Scientist: The target is an Imm63 family immunity protein from Mycobacteriaceae: MAVDLLTNDGLNIYVSDDGWYHFTFYERGKVGFDRVGSLNDVLYWFCQGEVSNLAHKYVGDRAQAFQFEYDVLRRFNPEWAKRNVRETAAMFRRNHPNEPQPEGISLLPDIGEAL

The starting binder is a nanobody, numbered sequentially rather than by an antibody scheme: EVQLVESGGGLVQPGGSLRLSCAASGFTFNAFIPIHWVRRAPGKGEELVARYDLRYYDTYYADSVKGRFTISADISKNTAYLQMNSLRVEDTAVYYCARSLLYGPDGSDIGGLDHWGQGTLVTVSS

The two are predicted to dock like this:
Amino acid sequence: MAVDLLTNDGLNIYVSDDGWYHFTFYERGKVGFDRVGSLNDVLYWFCQGEVSNLAHKYVGDRAQAFQFEYDVLRRFNPEWAKRNVRETAAMFRRNHPNEPQPEGISLLPDIGEAL
Amino acid sequence: EVQLVESGGGLVQPGGSLRLSCAASGFTFNAFIPIHWVRRAPGKGEELVARYDLRYYDTYYADSVKGRFTISADISKNTAYLQMNSLRVEDTAVYYCARSLLYGPDGSDIGGLDHWGQGTLVTVSS
């Protein structure tokens, strides 16, 4: 393993000697974030982020953006599409702890389970 | 070179409004990097005023500004905004646009902010 793998600007995926995958952001020699997971996790994180970037670029309505993300992710992996909805709902609840039903949860795609 | 340039500050009376802008260059606002507005009042430390988590289309506001301030972004212009309404004397501060490279569960840790603009002064005075 070489330090050089950690100096590429932007998003990086690498596997460490212990077999875990790292999803990292680097800029000018500084580590921005470093998330550790399985191969499926890092592929999901990267793909979800890029799909969200496309939604921001081409879709102006929040509810339509959530549906766009779901539809695209589903084509790669249906479980990723559901995961994105679950994680988004969880983030709304964490960010709005004083609201019994945070704004935005009702705008998420129906994945066949309570959010 | 990563740069964040704030503008729109000035002198305003209590009850007034200002809209701050933050133009980014050297990177594009995106789903991996939350956007923050932070302020420093005279003799006080840093306060996280607002956060926009593009990844989740979700916003956070300090209790002191909820209902009065609104964070937004125009990705096509690579610019973030802070609309400040019903301004109070205690809102007087230098306002900074900042980005976080920390990708935590809620993105709330101000200590992860790595790039800051030069700041724009907002003075609320009679």
């Amino acid at each position: 393993m070489a330090v050089d793998l950690l100096t590429n600007d932007g998003l990086n995926i690498y596997v460490s000697d212990d077999g875990w995958y790292h999803f990292t952001f680097y800029e000018r020699g500084k580590v921005g974030f470093d998330r550790v997971g399985s191969l499926n996790d890092v592929l999901y994180w990267f793909c979800q982020g890029e799909v969200s970037n496309l939604a921001h670029k081409y879709v102006g309505d929040r509810a339509q953006a959530f549906q766009f993300e779901y539809d695209v992710l589903r084509r790669f992996n249906p479980e990723w599409a559901k995961r994105n909805v679950r994680e988004t709902a969880a983030m709304f609840r964490r960010n709005h702890p004083n609201e019994p039903q945070p704004e935005g949860i009702s705008l998420l795609p129906d994945i066949g389970e309570a959010l | 070179e990563v740069q964040l340039v704030e503008s729109g500050g000035g002198l305003v009376q209590p009850g007034g409004s200002l809209r701050l802008s933050c133009a980014a260059s050297g990177f594009t606002f995106n789903a991996f990097i939350p956007i923050h507005w932070v302020r420093r009042a005279p003799g006080k430390g840093e306060e996280l005023v607002a956060r926009y988590d593009l990844r989740y289309y979700d916003t956070y506001y300090a209790d002191s500004v909820k209902g009065r301030f609104t964070i937004s972004a125009d990705i096509s212009k690579n610019t973030a905004y802070l609309q400040m309404n019903s301004l109070r004397v205690e809102d007087t501060a230098v306002y900074y646009c900042a980005r976080s490279l920390l990708y935590g569960p809620d993105g709330s840790d101000i200590g992860g902010l790595d790039h800051w603009g030069q700041g724009t002064l907002v003075t609320v005075s009679s």

Colleague: All structures and effects on binding here are computed predictions, not measurements.

Scientist: The first step changes the binder's arginine 55 to methionine in CDR2 and glycine 107 to tyrosine in CDR3. What happens?

Colleague: Arg55 hydrogen-bonds to the target's Gln48 and Asn84 and forms a salt bridge with Glu87, while Gly107 has no steady partner. The pair ranks far better and becomes the parent, the design we build on. Met55 lies against target Gln48 and Gly49, and Tyr107 grazes Arg94. A flexible nonpolar chain may suit that helix surface, though neither change can be credited alone.

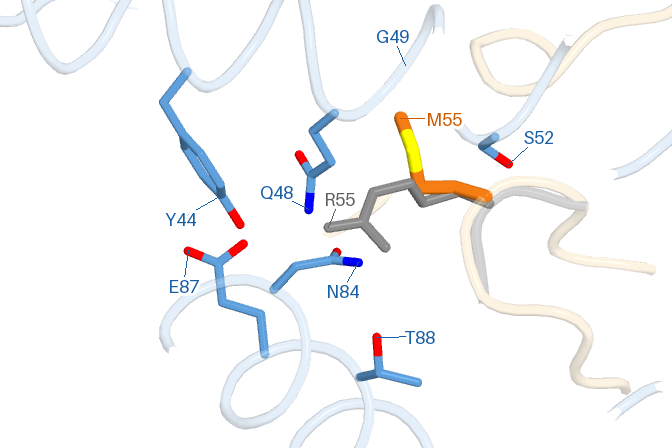
Arginine 55 to methionine near target Gln48, Gly49 and Glu87, with the old side chain gray, the new one orange and target residues blue. Each close-up shows one of several predicted models, with close polar atoms joined by dashes; the text follows the consensus of the predictions, so the two can differ.

Scientist: What about tyrosine 103 to methionine, in CDR3?

Colleague: Tyr103 rests on the target's strand residues Phe33 and Arg35, hydrogen-bonding to the latter. The variant ranks about the same, so the parent stays. Met103 touches both and adds target Phe23, so extra nonpolar contact perhaps offsets the lost bond.

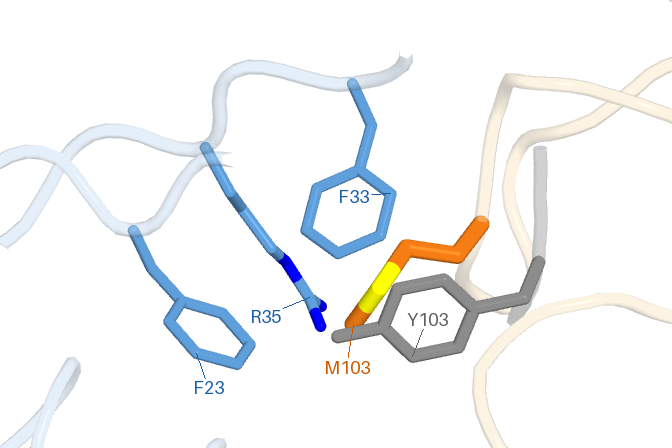
Tyrosine 103 to methionine beside target Phe23, Phe33 and Arg35.

Scientist: Next come leucine 54 to serine, tyrosine 56 to phenylalanine, aspartate 58 to isoleucine and leucine 101 to methionine.

Colleague: In CDR2, Leu54 meets target His56, Tyr56 covers Thr88 and Met91, and Asp58 bonds with Arg62, Asn95 and His96. In CDR3, Leu101 touches target Phe25 and Gly32. This set ranks far worse, and the binder cannot be placed reliably. Removing Asp58's polar bonds is one possible cause among several.

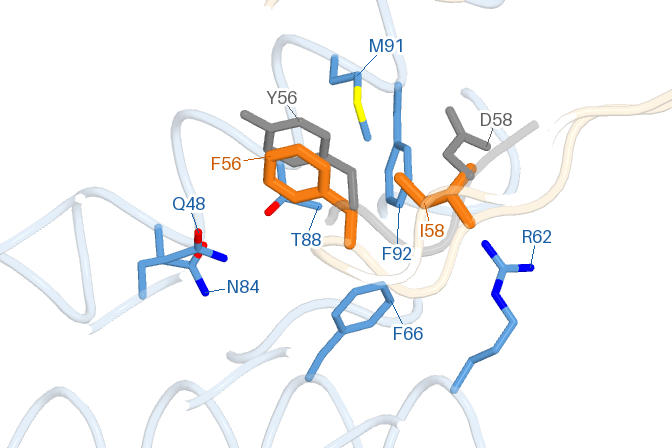
Tyrosine 56 to phenylalanine and aspartate 58 to isoleucine near target Arg62, Thr88 and Met91.

Scientist: And alanine 31 to glutamine, in CDR1?

Colleague: Ala31 sits against target Gly49, its backbone bonded to Asn53. That single change ranks far worse. Gln31 bonds to the backbone of Gly49, but the Asn53 bond goes, as do binder Met55's contact with Gly49 and binder Leu101's with Phe25. A longer side chain so near the helix probably unsettles the surrounding fit.

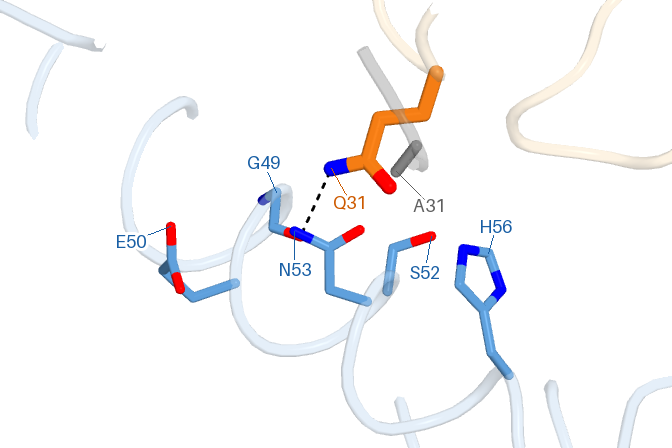
Alanine 31 to glutamine beside target Gly49 and Asn53.

Scientist: How does proline 105 to glutamate fare?

Colleague: Pro105, in CDR3, only brushes target Arg94. The change ranks better and joins the parent. Glu105 also just brushes Arg94, so no salt bridge explains the gain. Binder Tyr103, however, now reaches target Phe23 and hydrogen-bonds to Gln48, suggesting that the loop settles differently without the rigid proline.

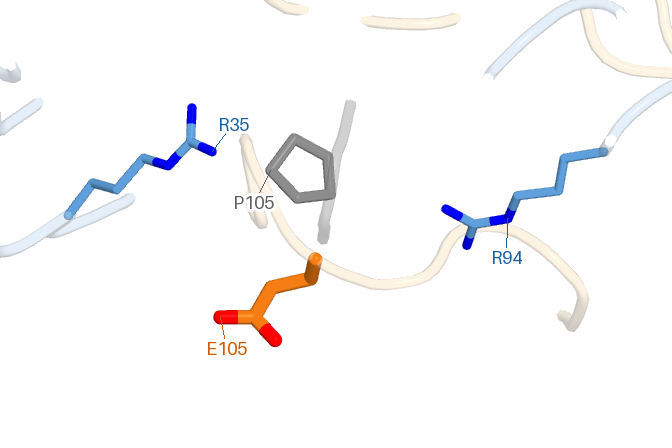
Proline 105 to glutamate, with target Arg35 and Arg94.

Scientist: Suppose we change methionine 55 to tyrosine.

Colleague: Met55 leans on target Gln48 and Gly49. With tyrosine, the design ranks far worse. The ring keeps both contacts, but binder Asp58, Thr59 and Tyr103 lose bonds to target Arg62, His96 and Gln48, respectively. Its stiff bulk may displace other parts of the interface.

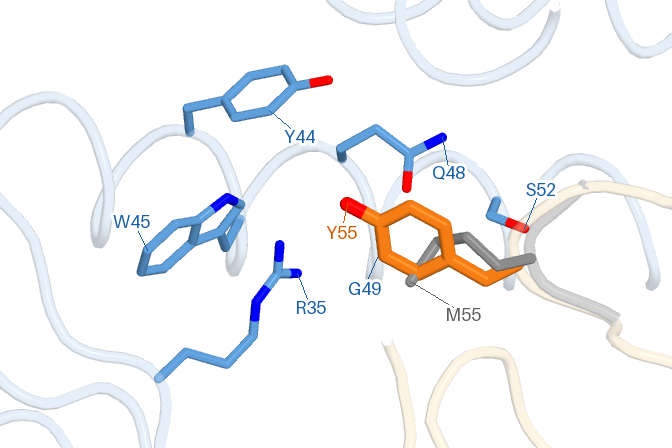
Methionine 55 to tyrosine near target Trp45, Gln48 and Gly49.

Scientist: What of aspartate 53 to tyrosine, in CDR2?

Colleague: Asp53 hydrogen-bonds to target Asn95. This one ranks worse. Tyr53 trades that bond for contact with target Met91, while binder Met55 leaves Gly49 and binder Asp58 loses its salt bridge to Arg62. The ring may be too large to fit without moving its neighbors.

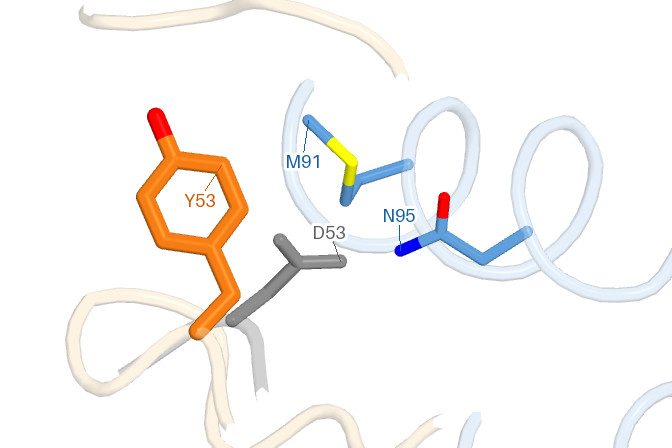
Aspartate 53 to tyrosine beside target Met91 and Asn95.

Scientist: Now take leucine 54 to isoleucine, methionine 55 to arginine, leucine 101 to phenylalanine and tyrosine 103 to methionine.

Colleague: The first two touch the target's helical His56, Gln48 and Gly49; the others cover its strands around Phe25 and Phe33. Together they rank far worse. Arg55 regains its salt bridge to target Glu87 and Phe101 adds Phe33, but Tyr103's side-chain bonds vanish and binder Ala31 leaves target Gly49. The new polar contacts may not repay the lost fit, though the effects cannot be separated.

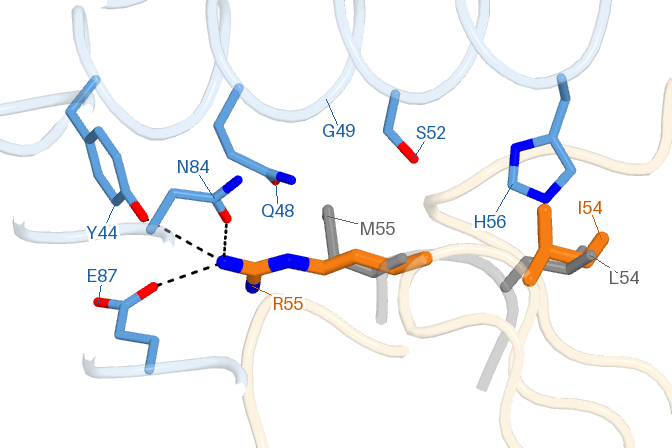
Methionine 55 to arginine and leucine 54 to isoleucine near target Gln48, His56 and Glu87.

Scientist: How about glycine 26 to alanine, arginine 51 to lysine, glycine 104 to serine and serine 108 to asparagine?

Colleague: Gly26 in CDR1 skims target Glu27, Arg51 in CDR2 hydrogen-bonds to Asn95, and the two CDR3 residues lack steady partners. The result ranks worse. None of the replacements holds a contact, and binder Tyr103 slips off target Phe23 and Phe33. Either the lost bond or an altered loop shape could be responsible.

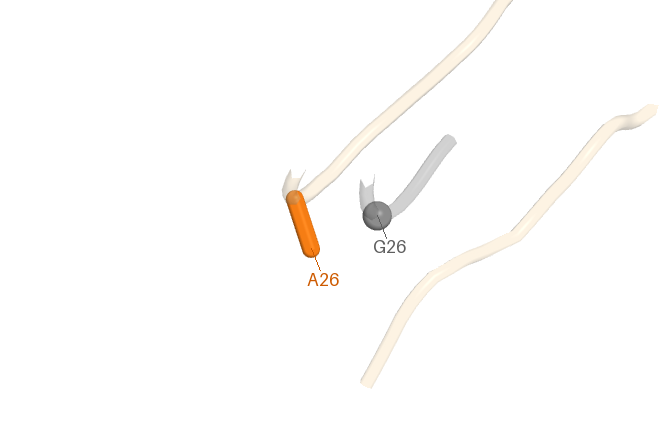
Glycine 26 to alanine, with no target residue near enough to draw.

Scientist: And arginine 51 to serine with arginine 99 to glutamate?

Colleague: Arg51 bonds to target Asn95, and Arg99 in CDR3 forms a salt bridge with Glu27. The design ranks far worse. Ser51 has no steady partner, and Glu99 puts a negative charge beside target Glu27, already close to binder Asp114. Repulsion probably contributes.

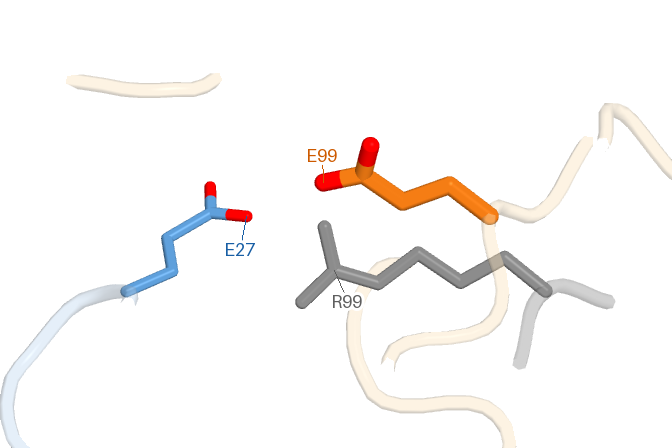
Arginine 99 to glutamate beside target Glu27.

Scientist: What follows from tyrosine 56 to methionine and tyrosine 103 to phenylalanine?

Colleague: Tyr56 spans target Glu87, Thr88 and Met91, while Tyr103 lies on the strands and hydrogen-bonds to Arg35 and Gln48. This pair ranks far worse. Met56 no longer reaches Glu87, and Phe103 gains target Trp45 but loses both bonds. Since methionine was tolerated at 103 earlier, I suspect the missing ring at 56, but the step doesn't isolate it.

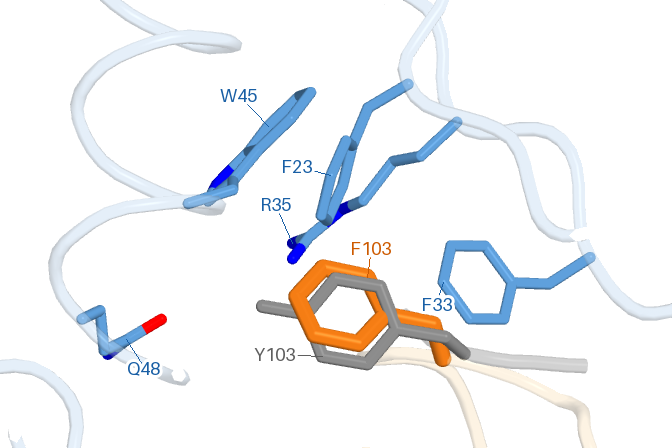
Tyrosine 103 to phenylalanine among target Phe33, Arg35, Trp45 and Gln48.

Scientist: Then tyrosine 56 to tryptophan, with tyrosine 107 to arginine?

Colleague: Tyr56 covers that same helix patch, and Tyr107 lightly touches target Arg94. The variant ranks worse. Trp56 keeps the same partners, Arg107 has no steady one, and binder Asp58 and Tyr103 lose bonds to target Arg62 and Gln48. Extra bulk at 56 or a positive charge near Arg94 might be the cause.

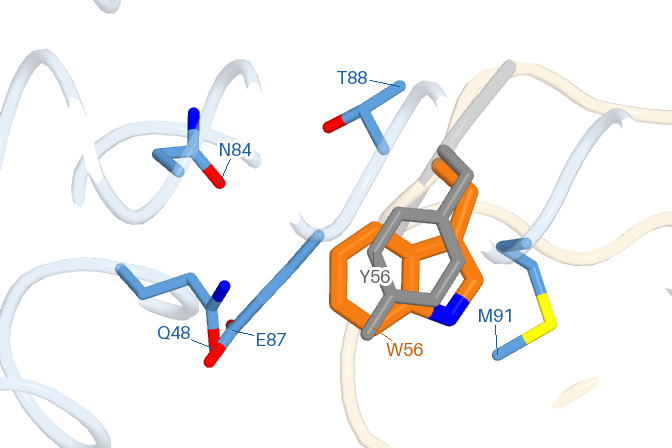
Tyrosine 56 to tryptophan near target Glu87, Thr88 and Met91.

Scientist: Consider glycine 26 to lysine, aspartate 53 to glycine, leucine 102 to isoleucine and glycine 104 to alanine.

Colleague: Gly26 grazes target Glu27 and Asp53 bonds to Asn95; the other two make no lasting contact. The combination ranks far worse, with no dependable arrangement of the complex. Those sparse contacts don't explain so large a drop.

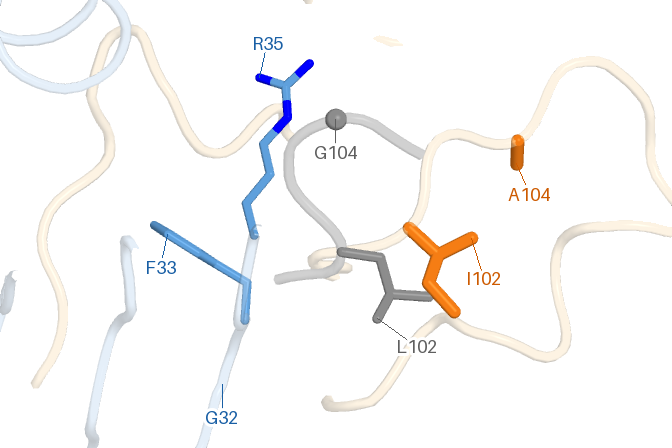
Leucine 102 to isoleucine and glycine 104 to alanine, overlaid on the parent's pose near target Gly32, Phe33 and Arg35.

Scientist: What do methionine 55 to glutamate and glycine 104 to lysine do?

Colleague: Met55 contacts target Gln48 and Gly49, while Gly104 has no regular partner. They rank far worse. Glu55 forms a salt bridge with target Arg35, Lys104 finds no partner, and binder Tyr103 loses its Phe23 contact and both hydrogen bonds. Glutamate may compete with Tyr103 for Arg35, so one new bond could cost several others.

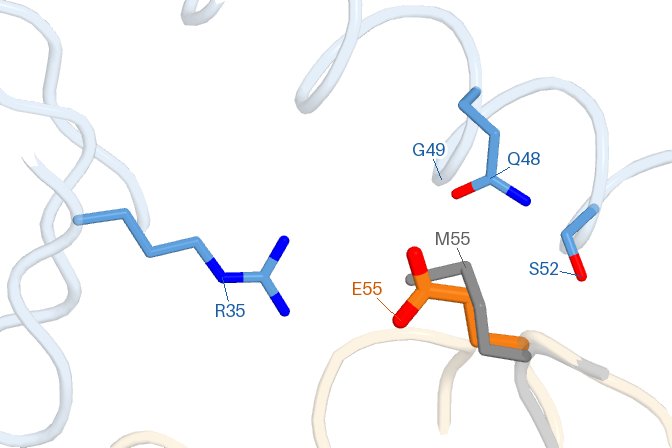
Methionine 55 to glutamate near target Arg35, Gln48 and Gly49.

Scientist: And methionine 55 to arginine alongside tyrosine 57 to phenylalanine?

Colleague: Met55 sits as before. Tyr57 nestles among target His56, Arg62, Ala65 and Phe66, bonding to the backbone of Ser52 and His56. This step ranks worse. Phe57 stays in place without those two bonds, and Arg55 pairs with target Glu87 but approaches the positive Arg35. Both the missing hydroxyl and repulsion could matter.

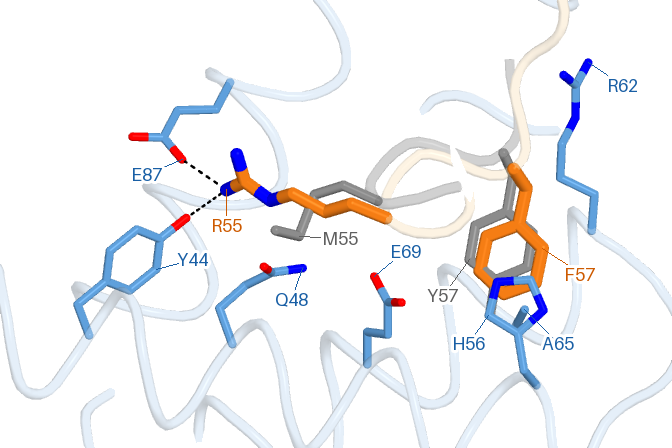
Tyrosine 57 to phenylalanine and methionine 55 to arginine near target Gln48, His56, Arg62 and Glu87.

Scientist: Next are glycine 26 to arginine, phenylalanine 32 to lysine, leucine 54 to glutamine and arginine 99 to tyrosine.

Colleague: Phe32 in CDR1 fits against target Leu11, Phe23, Phe33 and Gly49. Leu54 touches target His56, and Arg99 pairs with Glu27, which Gly26 skims. The set ranks far worse and yields no trustworthy placement. Putting a charge in Phe32's oily patch is plausibly costly, as is removing the salt bridge.

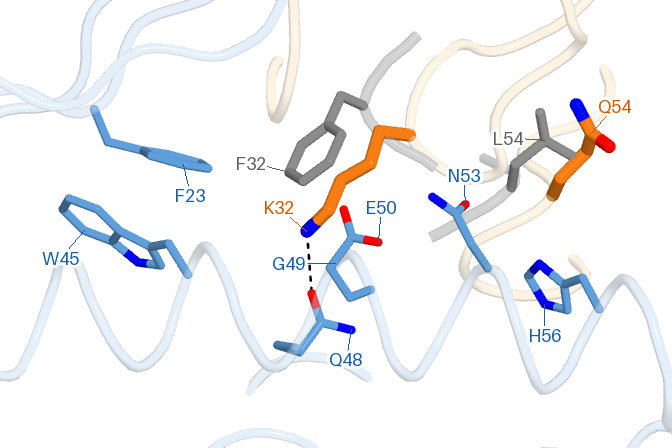
Phenylalanine 32 to lysine and leucine 54 to glutamine near target Phe23, Gly49 and His56.

Scientist: How about methionine 55 to glutamine with tyrosine 103 to methionine?

Colleague: Met55 lies on target Gln48 and Gly49, and Tyr103 on Phe23, Phe33 and Arg35. Against the parent, this ranks far worse. Gln55 bonds to target Gln48 and Ser52 but leaves Gly49, and Met103 retains only Phe33. Met103 alone made little difference in an earlier parent, which points toward the polar glutamine or the combination.

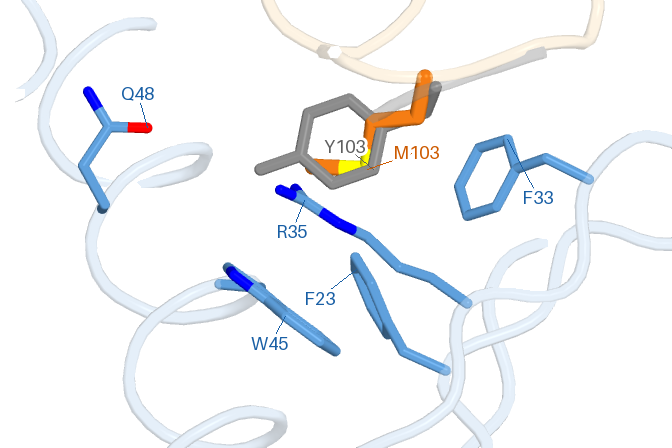
Tyrosine 103 to methionine, with target Phe23, Phe33, Arg35 and Gln48.

Scientist: What about aspartate 53 to isoleucine, leucine 101 to phenylalanine, glycine 104 to asparagine and serine 108 to aspartate?

Colleague: Asp53 bonds to target Asn95, Leu101 touches Phe25 and Gly32, and the others have no steady contacts. The design ranks better, and all four changes are kept. Ile53 just brushes target Met91 and Asn95, Phe101 adds Phe33, and Asn104 bonds to the backbone of Gly32. Asp108 forms a salt bridge with target Arg94, which binder Tyr107 now rests against and hydrogen-bonds to. These CDR3 gains seem to outweigh lost bonds to target Asn95, Arg62 and Gln48, though no single change earns the credit.

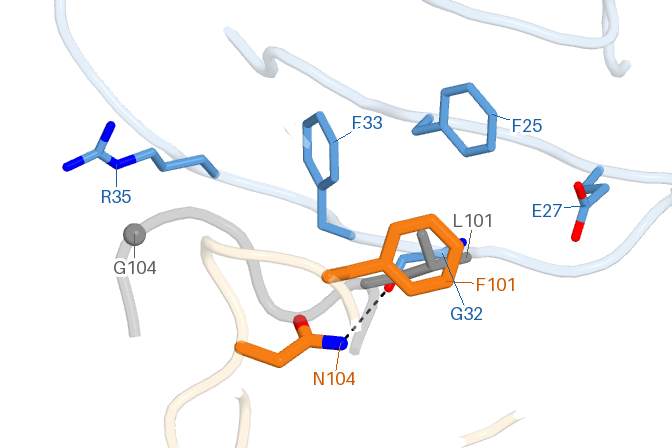
Leucine 101 to phenylalanine and glycine 104 to asparagine beside target Phe25, Gly32 and Phe33.

Scientist: Which design is best overall?

Colleague: That one, carrying Ile53, Met55, Phe101, Asn104, Glu105, Tyr107 and Asp108. It ranks far better than the start, and its interface is confidently predicted: EVQLVESGGGLVQPGGSLRLSCAASGFTFNAFIPIHWVRRAPGKGEELVARYILMYYDTYYADSVKGRFTISADISKNTAYLQMNSLRVEDTAVYYCARSFLYNEDYDDIGGLDHWGQGTLVTVSS

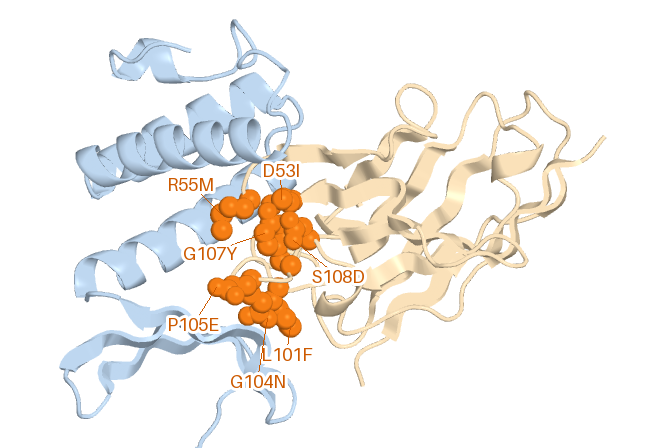
The whole final complex, with the target pale blue, the binder pale orange and side chains that differ from the start as orange spheres.

Scientist: So what does this target want from a binder?

Colleague: The predictions favor large hydrophobic side chains at binder positions 32, 101 and 103, covering the target's strand residues Phe23, Phe25 and Phe33. Against the helices, they favor the binder's small Ala31, flexible nonpolar Met55, Leu54, and tyrosines at 56 and 57. Polar partners complete the modelled interface: binder Asp58 with target Asn95 and His96, binder Arg99 with Glu27, and binder Tyr107 and Asp108 with Arg94. Glutamate is preferred over proline at 105, perhaps for loop shape.

Single changes argue against glutamine at binder position 31 and tyrosine at 53 or 55. Combined changes suggest, less firmly, avoiding polar or charged residues at 55, a charge at 32 and an acid at 99. A new hydrogen bond or salt bridge is often not enough for a better prediction when the surrounding fit suffers.